Side-chain requirements of a minibinder for a threonyl-tRNA synthetase editing domain

A tryptophan near the C terminus marked the site examined here, a surface of β-strands and loops rich in aromatic residues. The target was a threonyl-tRNA synthetase editing domain-containing protein from Methanomicrobia, and the binder was a 92-residue minibinder. All structures and outcomes were computed predictions, and none was tested experimentally.

Target sequence: MKLLMFDTDGFAYKIHSKGLEHAVSDISEEEFGPGLVIFLHAEAEDELSPDRMVKKSADNIIWHAKKTGREQIVLHTFAHLSDSRADPGIAEGILLHLQERLRKKGYRAEKTPFGFFLEFTIKVRGESLAKVWKSIS

Starting binder: GFDDLSEEEKNALQVAEATLAILRAGKEFGAYLKNLPDSKPAKELSEEEKKEIEKKLFDLIKNDPNYDKEFIDKVIAIFYFSSFEIKARSSF

Predicted complex (target, then binder):
């Protein structure tokens, strides 16, 4: 798992096109106010222990949320942070379980539509803890 | 070298490389980078750290004719010195 975590003043997206042939979404665009945006990349090795990756990822995201005082968390799958990729079905499963785990911890955890190319705008803050990288194995 | 850097310095360089992956992927779909007017540096980097980052940026761009000096200078300023806005196309 690779996590690029941003504390933001805003994040907005529109669906541009399908990336996976059978991708479906009821929502074509969303706009979020201030909060965390997490670019996450599930790697091929994460297929061996997806529940462990969900737990470790959630622990790191919660740490960042506490440091920044944020309750809103937007999860966005972005398979360009590593040289390998998990199967799309497993990557989506990790995304959904991560969202569920964060919600059970009391966060407003949202996600972008899986399997689409999106156009987005993100406003990243300038504080030292606004930009955090985590490599989880 | 990289191993001699503080954890904060290592994080800054890794964030820079990861953010460039966003810009590189987004460039295929019309990415741009904009500094916010009231941003301030979160941390001052040493000249050695800046040179290492510039070398990594140069290696990423030397085979991509769409990057120019103005873009490189903005990327360096944003990663380590300011807030920033990205508009890009993202894959899943």
């Amino acid at each position: 798992m690779k996590l690029l975590m941003f504390d933001t003043d805003g994040f907005a997206y529109k669906i541009h096109s399908k990336g996976l042939e059978h991708a479906v979404s009821d929502i074509s665009e969303e706009e979020f106010g201030p909060g965390l945006v997490i670019f996450l990349h599930a790697e091929a090795e994460d297929e061996l222990s997806p529940d462990r990756m969900v737990k470790k990822s959630a622990d790191n995201i919660i740490w960042h949320a506490k440091k920044t005082g944020r309750e809103q968390i937007v999860l966005h799958t972005f398979a360009h942070l590593s040289d390998s990729r998990a199967d799309p079905g497993i990557a989506e499963g990790i995304l959904l379980h991560l969202q569920e785990r964060l919600r059970k911890k009391g966060y407003r955890a949202e996600k972008t539509p899986f399997g689409f190319f999106l156009e987005f705008t993100i406003k990243v803050r300038g504080e030292s803890l606004a930009k955090v990288w985590k490599s989880i194995s | 070298g990289f191993d001699d850097l503080s954890e904060e310095e290592k994080n800054a360089l890794q964030v820079a490389e990861a953010t460039l992956a966003i810009l590189r992927a987004g460039k295929e779909f019309g990415a741009y980078l904009k500094n916010l007017p009231d941003s301030k540096p979160a941390k001052e980097l040493s000249e050695e750290e800046k040179k290492e980052i510039e070398k990594k940026l140069f290696d990423l761009i030397k085979n991509d004719p769409n990057y120019d000096k103005e873009f490189i200078d903005k990327v360096i300023a944003i990663f380590y010195f300011s807030s920033f806005e990205i508009k890009a196309r993202s894959s899943f």

In the starting model, the binder's first helix lay across target Leu4, Phe78, Phe120 and Trp133, while its second strand formed backbone hydrogen bonds with target Leu118, Phe120, Ile122 and Val124. Each mutant was made from the incumbent, the best binder so far.

1. E85F+R89N changed two binder strand residues: Glu85 rested against target Thr121 and Lys123, and Arg89 met target His16 and formed a salt bridge with Glu119. Following these edits, predicted binding was reduced, and the starting design was kept. No reliable pose emerged. Loss of the salt bridge may have contributed, but neither edit was tested alone.

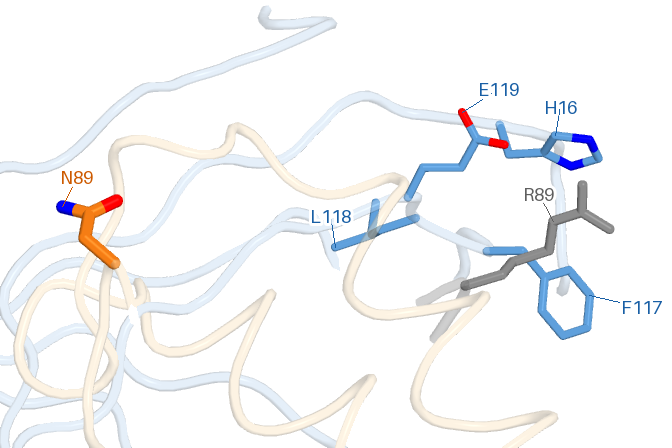
R89N laid onto the earlier pose, with the old side chain gray, the new one orange and target His16, Phe117, Leu118 and Glu119 blue. Each close-up shows one of several predicted models, with close polar atoms joined by dashes; the text follows the consensus of the predictions, so the two can differ.

2. F84L replaced a strand residue that contacted target Phe6, Val124 and Lys131. The binder was now predicted to bind less readily, and the edit was dropped. The mutant could not be placed confidently, suggesting that leucine, although hydrophobic, filled this space less well than a broad aromatic ring.

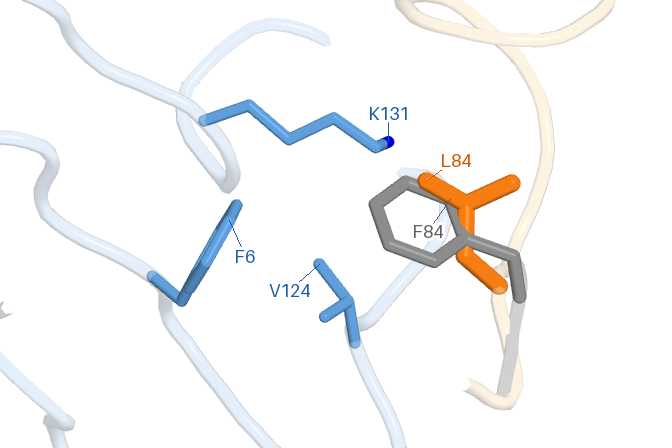
F84L beside target Phe6, Val124 and Lys131.

3. A18I+S90R altered helical Ala18, which touched target Leu4 and Trp133, and strand residue Ser90, which hydrogen-bonded to target His76 and Leu118. The model indicated a weaker interface, so the incumbent stood. The pose was uncertain, and either larger side chain could have crowded a closely fitting position.

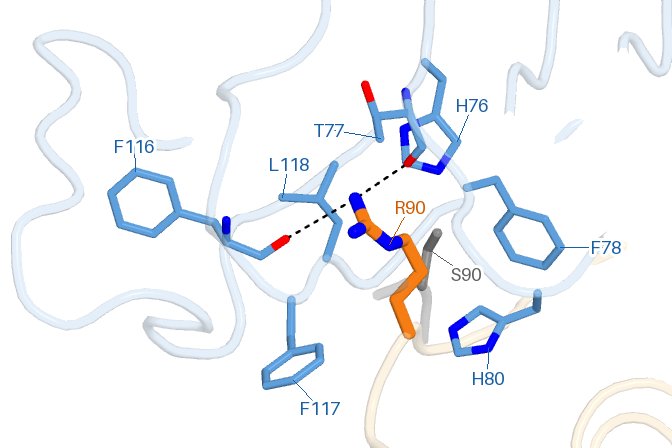
S90R among target His76, Phe78, His80 and Leu118.

4. V15L lengthened a first-helix side chain nestled among target Leu4, Lys131, Val132 and Trp133. With leucine present, the binder's hold was expected to loosen, and valine was retained. No dependable complex was obtained; the compact, β-branched valine probably fitted this niche better.

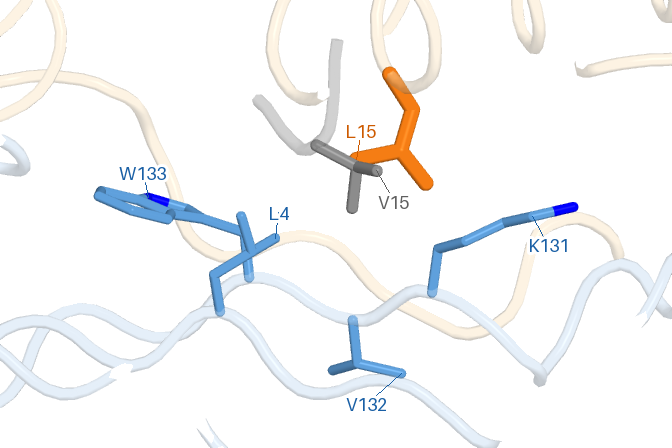
V15L against target Leu4, Lys131, Val132 and Trp133.

5. Q14R+A25Q+F81N edited helical Gln14, against target Trp133; helical Ala25, against target Phe78 and His80; and loop residue Phe81, which had no steady partner. Judged against the incumbent, the predicted hold was far firmer, and all three edits were carried forward. Arg14 stayed on Trp133, Gln25 kept both neighbours and added a hydrogen bond to His80, and Asn81 grazed target Gly126, Ser128 and Lys131. Binder Ser90 gained packing with Phe78, while Ser91 lost its packing with His80. The new hydrogen bond, a possible cation–π interaction and removal of a hydrophobic loop side chain were all plausible but inseparable contributors.

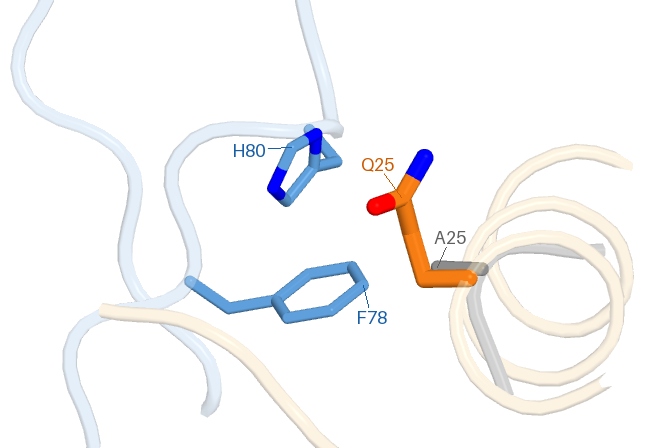
A25Q beside target Phe78 and His80.

6. A21D+F84L+K87E combined the Phe84 replacement with two acidic substitutions. Helical Ala21 had brushed target Phe78, His80 and Leu81, and strand residue Lys87 had brushed target Phe120 and Thr121. The modelled interface was plausibly far less stable, and the mutant was discarded. It had no reliable pose. F84L had already been unfavourable alone, and a carboxylate near hydrophobic residues may have added to the cost.

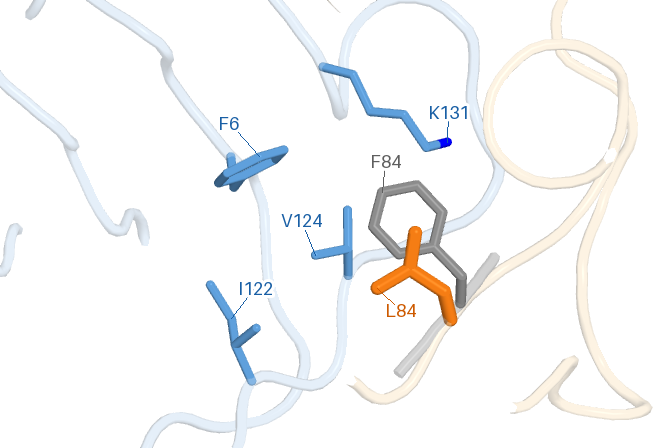
F84L with target Phe6, Ile122, Val124 and Lys131.

7. I22V+S83Q changed helical Ile22, seated on target Phe39, Phe78 and Phe120, and loop residue Ser83, beside target Arg125. Following these edits, predicted binding was greatly reduced, and neither was kept. Placement was uncertain. Removing a methyl group may have underfilled the aromatic cluster, although the glutamine could also have mattered.

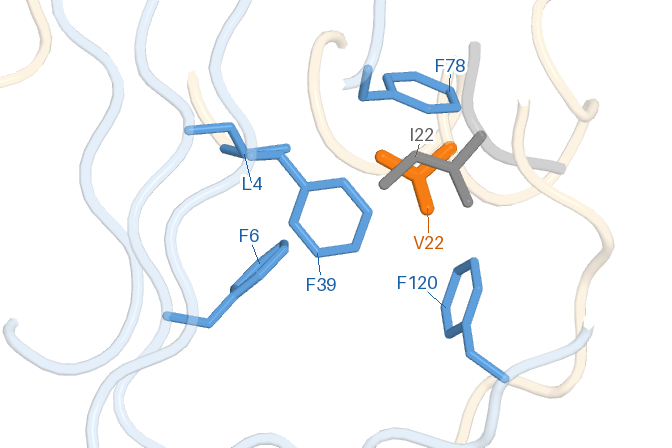
I22V among target Phe6, Phe39, Phe78 and Phe120.

8. R14A+E85P+A88Q replaced Arg14, on target Trp133; Glu85, on target Thr121 and Lys123; and Ala88, which lay against target Phe120 and paired with its backbone. This binder was predicted to bind much less readily and was set aside. No trustworthy pose resulted. Proline could have distorted the strand, alanine uncovered the tryptophan, or glutamine crowded Phe120.

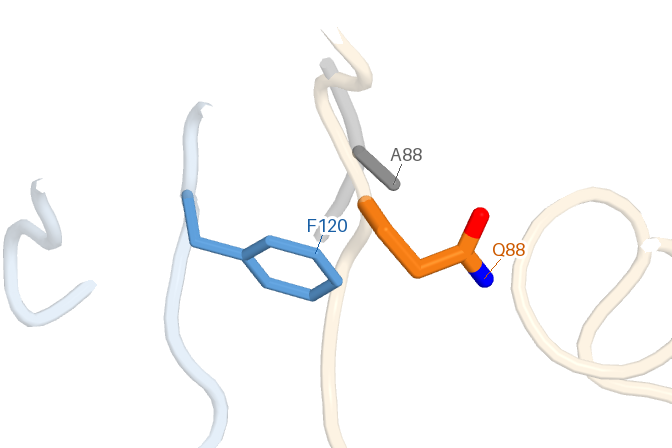
A88Q beside target Phe120.

9. T19L+F84L enlarged helical Thr19, in marginal contact with target Leu4 and Phe6, and again removed the ring beside target Val124. The model indicated a much weaker interface, leaving the incumbent in place. New contacts could not be assigned, but extra bulk on the helix evidently did not compensate for losing Phe84.

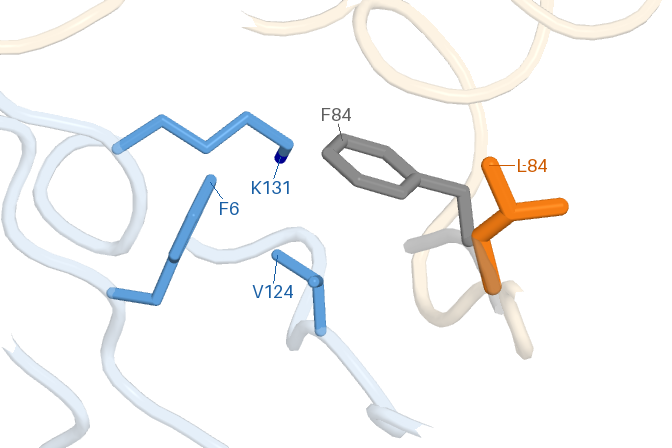
F84L near target Phe6, Val124 and Lys131.

10. V15N+I78A+A88R altered Val15 in its niche by target Leu4, third-helix Ile78, which skimmed target Lys131, and Ala88 on target Phe120. With these edits present, the hold was expected to loosen greatly, and all were rejected. The pose was unresolved. Burying a polar amide at position 15 was one possible penalty, and a bulky charge at 88 another.

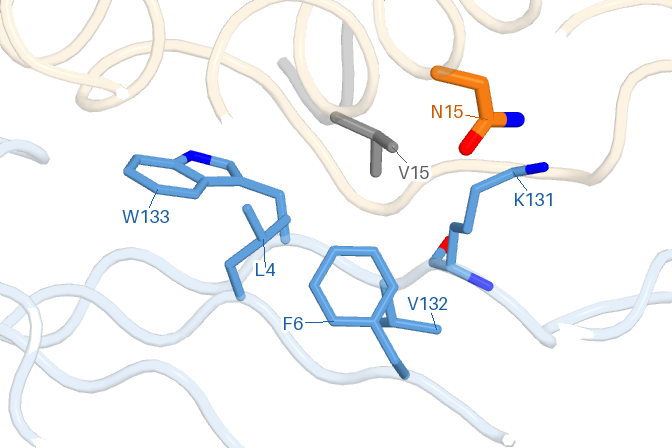
V15N among target Leu4, Phe6, Val132 and Trp133.

11. A88K+S90P changed binder residues whose backbones paired with target Phe120 and Leu118, respectively. Relative to the incumbent, which was retained, the predicted hold was far looser. No convincing arrangement was found. Proline lacks both an amide hydrogen and serine's hydroxyl, so it may have disrupted bonding to target Leu118 and His76; lysine's share remained unknown.

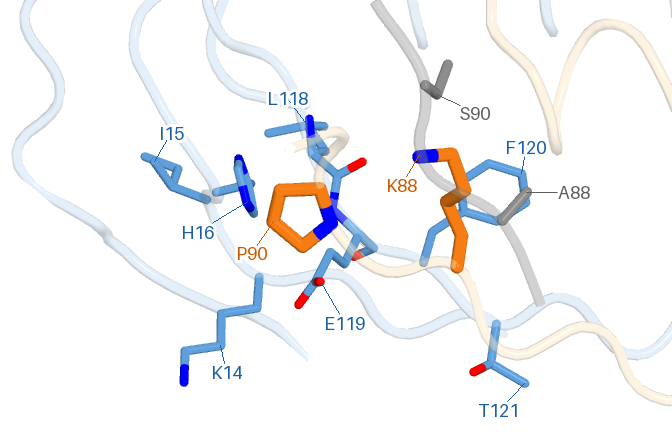
A88K+S90P laid onto the earlier pose, near target His16, Leu118, Glu119 and Phe120.

12. S83L+F92L edited Ser83, next to target Arg125, and terminal Phe92, which lay on target Gly19, Leu20 and Gly115 and bonded to the Ala79 backbone. The computed interface was plausibly much less stable, and the pair was dropped. Without a credible pose, the loss could not be traced to either position.

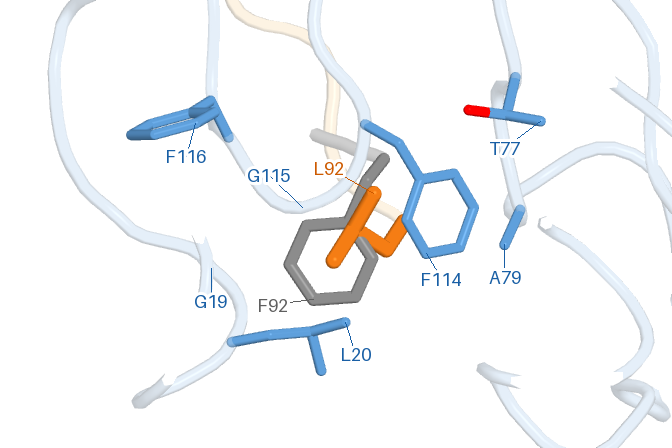
F92L near target Gly19, Leu20, Ala79 and Gly115.

13. S82L+A88P replaced loop residue Ser82, whose backbone bonded to target Lys131, and Ala88, paired with target Phe120. Following these edits, predicted binding was reduced, and the incumbent remained. Leu82 only grazed target Val124, and Pro88 rested on target Glu119. Both backbone bonds disappeared, as did binder Gln25's contacts with target His80 and binder Ser90's bond to target His76. Proline's inability to donate a backbone hydrogen bond may have unsettled the strand, although the edits were not separated.

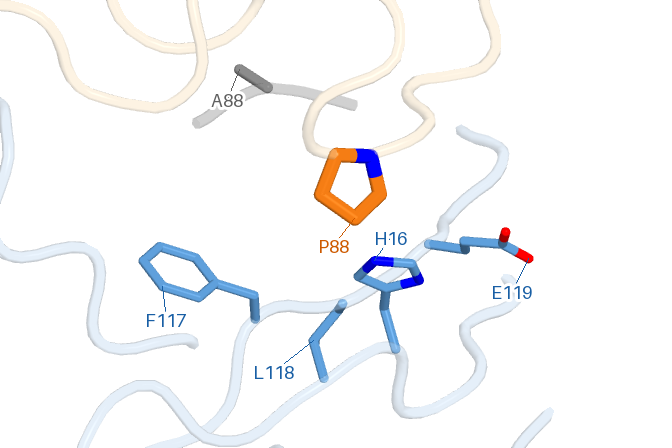
A88P, with the old binder laid onto the new pose, near target His16, Phe117, Leu118 and Glu119.

14. F92L alone exchanged the terminal ring lying on target Gly19, Leu20 and Gly115. The binder was predicted to bind far less readily, so phenylalanine stayed. Leu92 kept those neighbours but lost the backbone bond to target Ala79. Binder Gln25 also lost its hydrogen bond to target His80, against which binder Ser91 packed again. A flat ring probably suited this glycine-lined surface better and helped position the binder's tail.

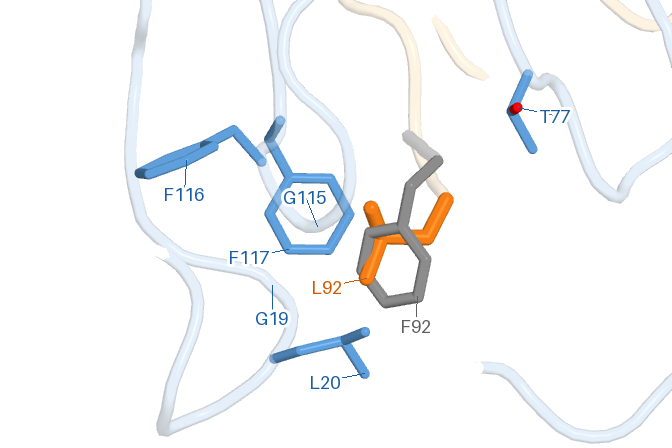
F92L against target Gly19, Leu20, Gly115 and Phe117.

15. P65K+S82A changed two loop residues: Pro65 had no steady target contact, and Ser82 bonded through its backbone to target Lys131. The model indicated a much stronger interface, and this mutant became the incumbent. Lys65 also lacked a steady partner, and Ala82 preserved the bond. Binder Tyr80 gained packing and a backbone hydrogen bond with Lys131, whereas Glu85 lost contact with target Lys123 and Phe92 its bond to target Ala79. The loop may have settled more favourably, but these mixed changes did not clearly explain the gain or identify the responsible edit.

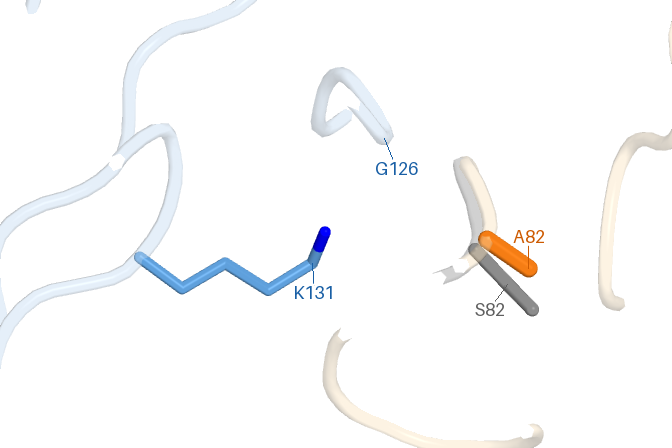
S82A beside target Gly126 and Lys131.

16. Y80L replaced the third-helix tyrosine that leaned on target Lys131 and bonded to it through the backbone. With leucine present, the hold was expected to tighten, and the edit was adopted. Leu80 kept the bond but packed against target Ser128, and binder Phe92 regained its bond to target Ala79. The smaller aliphatic side chain may have seated this edge of the interface more comfortably.

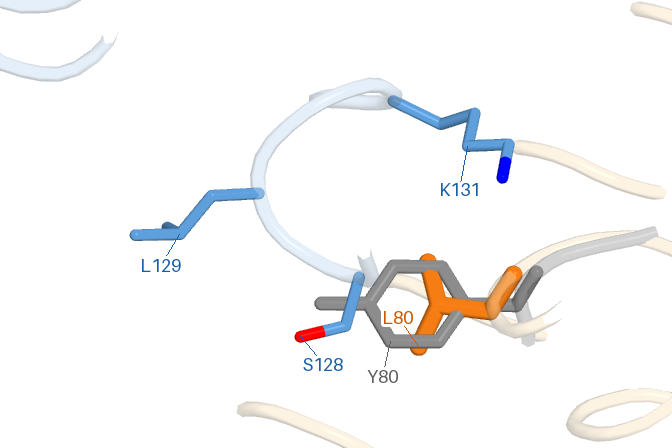
Y80L near target Ser128, Leu129 and Lys131.

The best design overall was mutant 16, which carried Q14R+A25Q+P65K+Y80L+F81N+S82A. Its interface was confidently modelled, and its predicted binding far exceeded that of the starting binder.

Final binder: GFDDLSEEEKNALRVAEATLAILRQGKEFGAYLKNLPDSKPAKELSEEEKKEIEKKLFDLIKNDKNYDKEFIDKVIAIFLNASFEIKARSSF

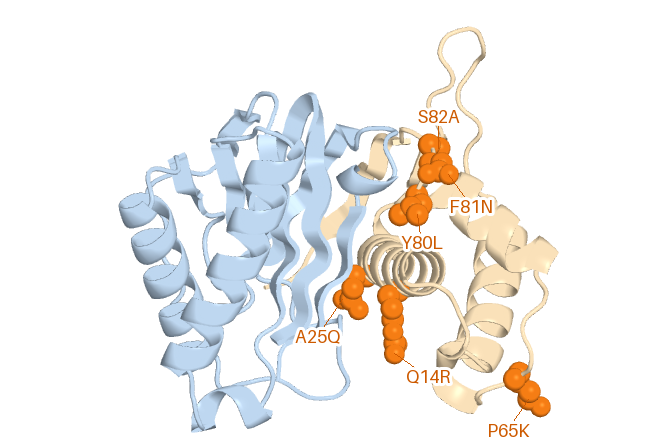
The final complex, with the target pale blue, the binder pale orange and side chains differing from the start as orange spheres.

Taken together, the predictions favoured a binder that paired a strand with target residues 118–124 and covered the neighbouring hydrophobic surface with a helix. Single edits gave the clearest preferences: valine over leucine at binder position 15, phenylalanine over leucine at 84 and 92, and leucine over tyrosine at 80. Shape therefore appeared to matter as well as hydrophobicity.

Combined edits, less decisively, favoured binder Ile22 in the target's aromatic cluster, Arg14 on target Trp133, Gln25 bonded to target His80, and small side chains at binder positions 18, 82, 88 and 90. They argued against proline in the pairing strand, bulky residues at 88 and 90, a polar residue at 15, and new acidic groups at 21 and 87.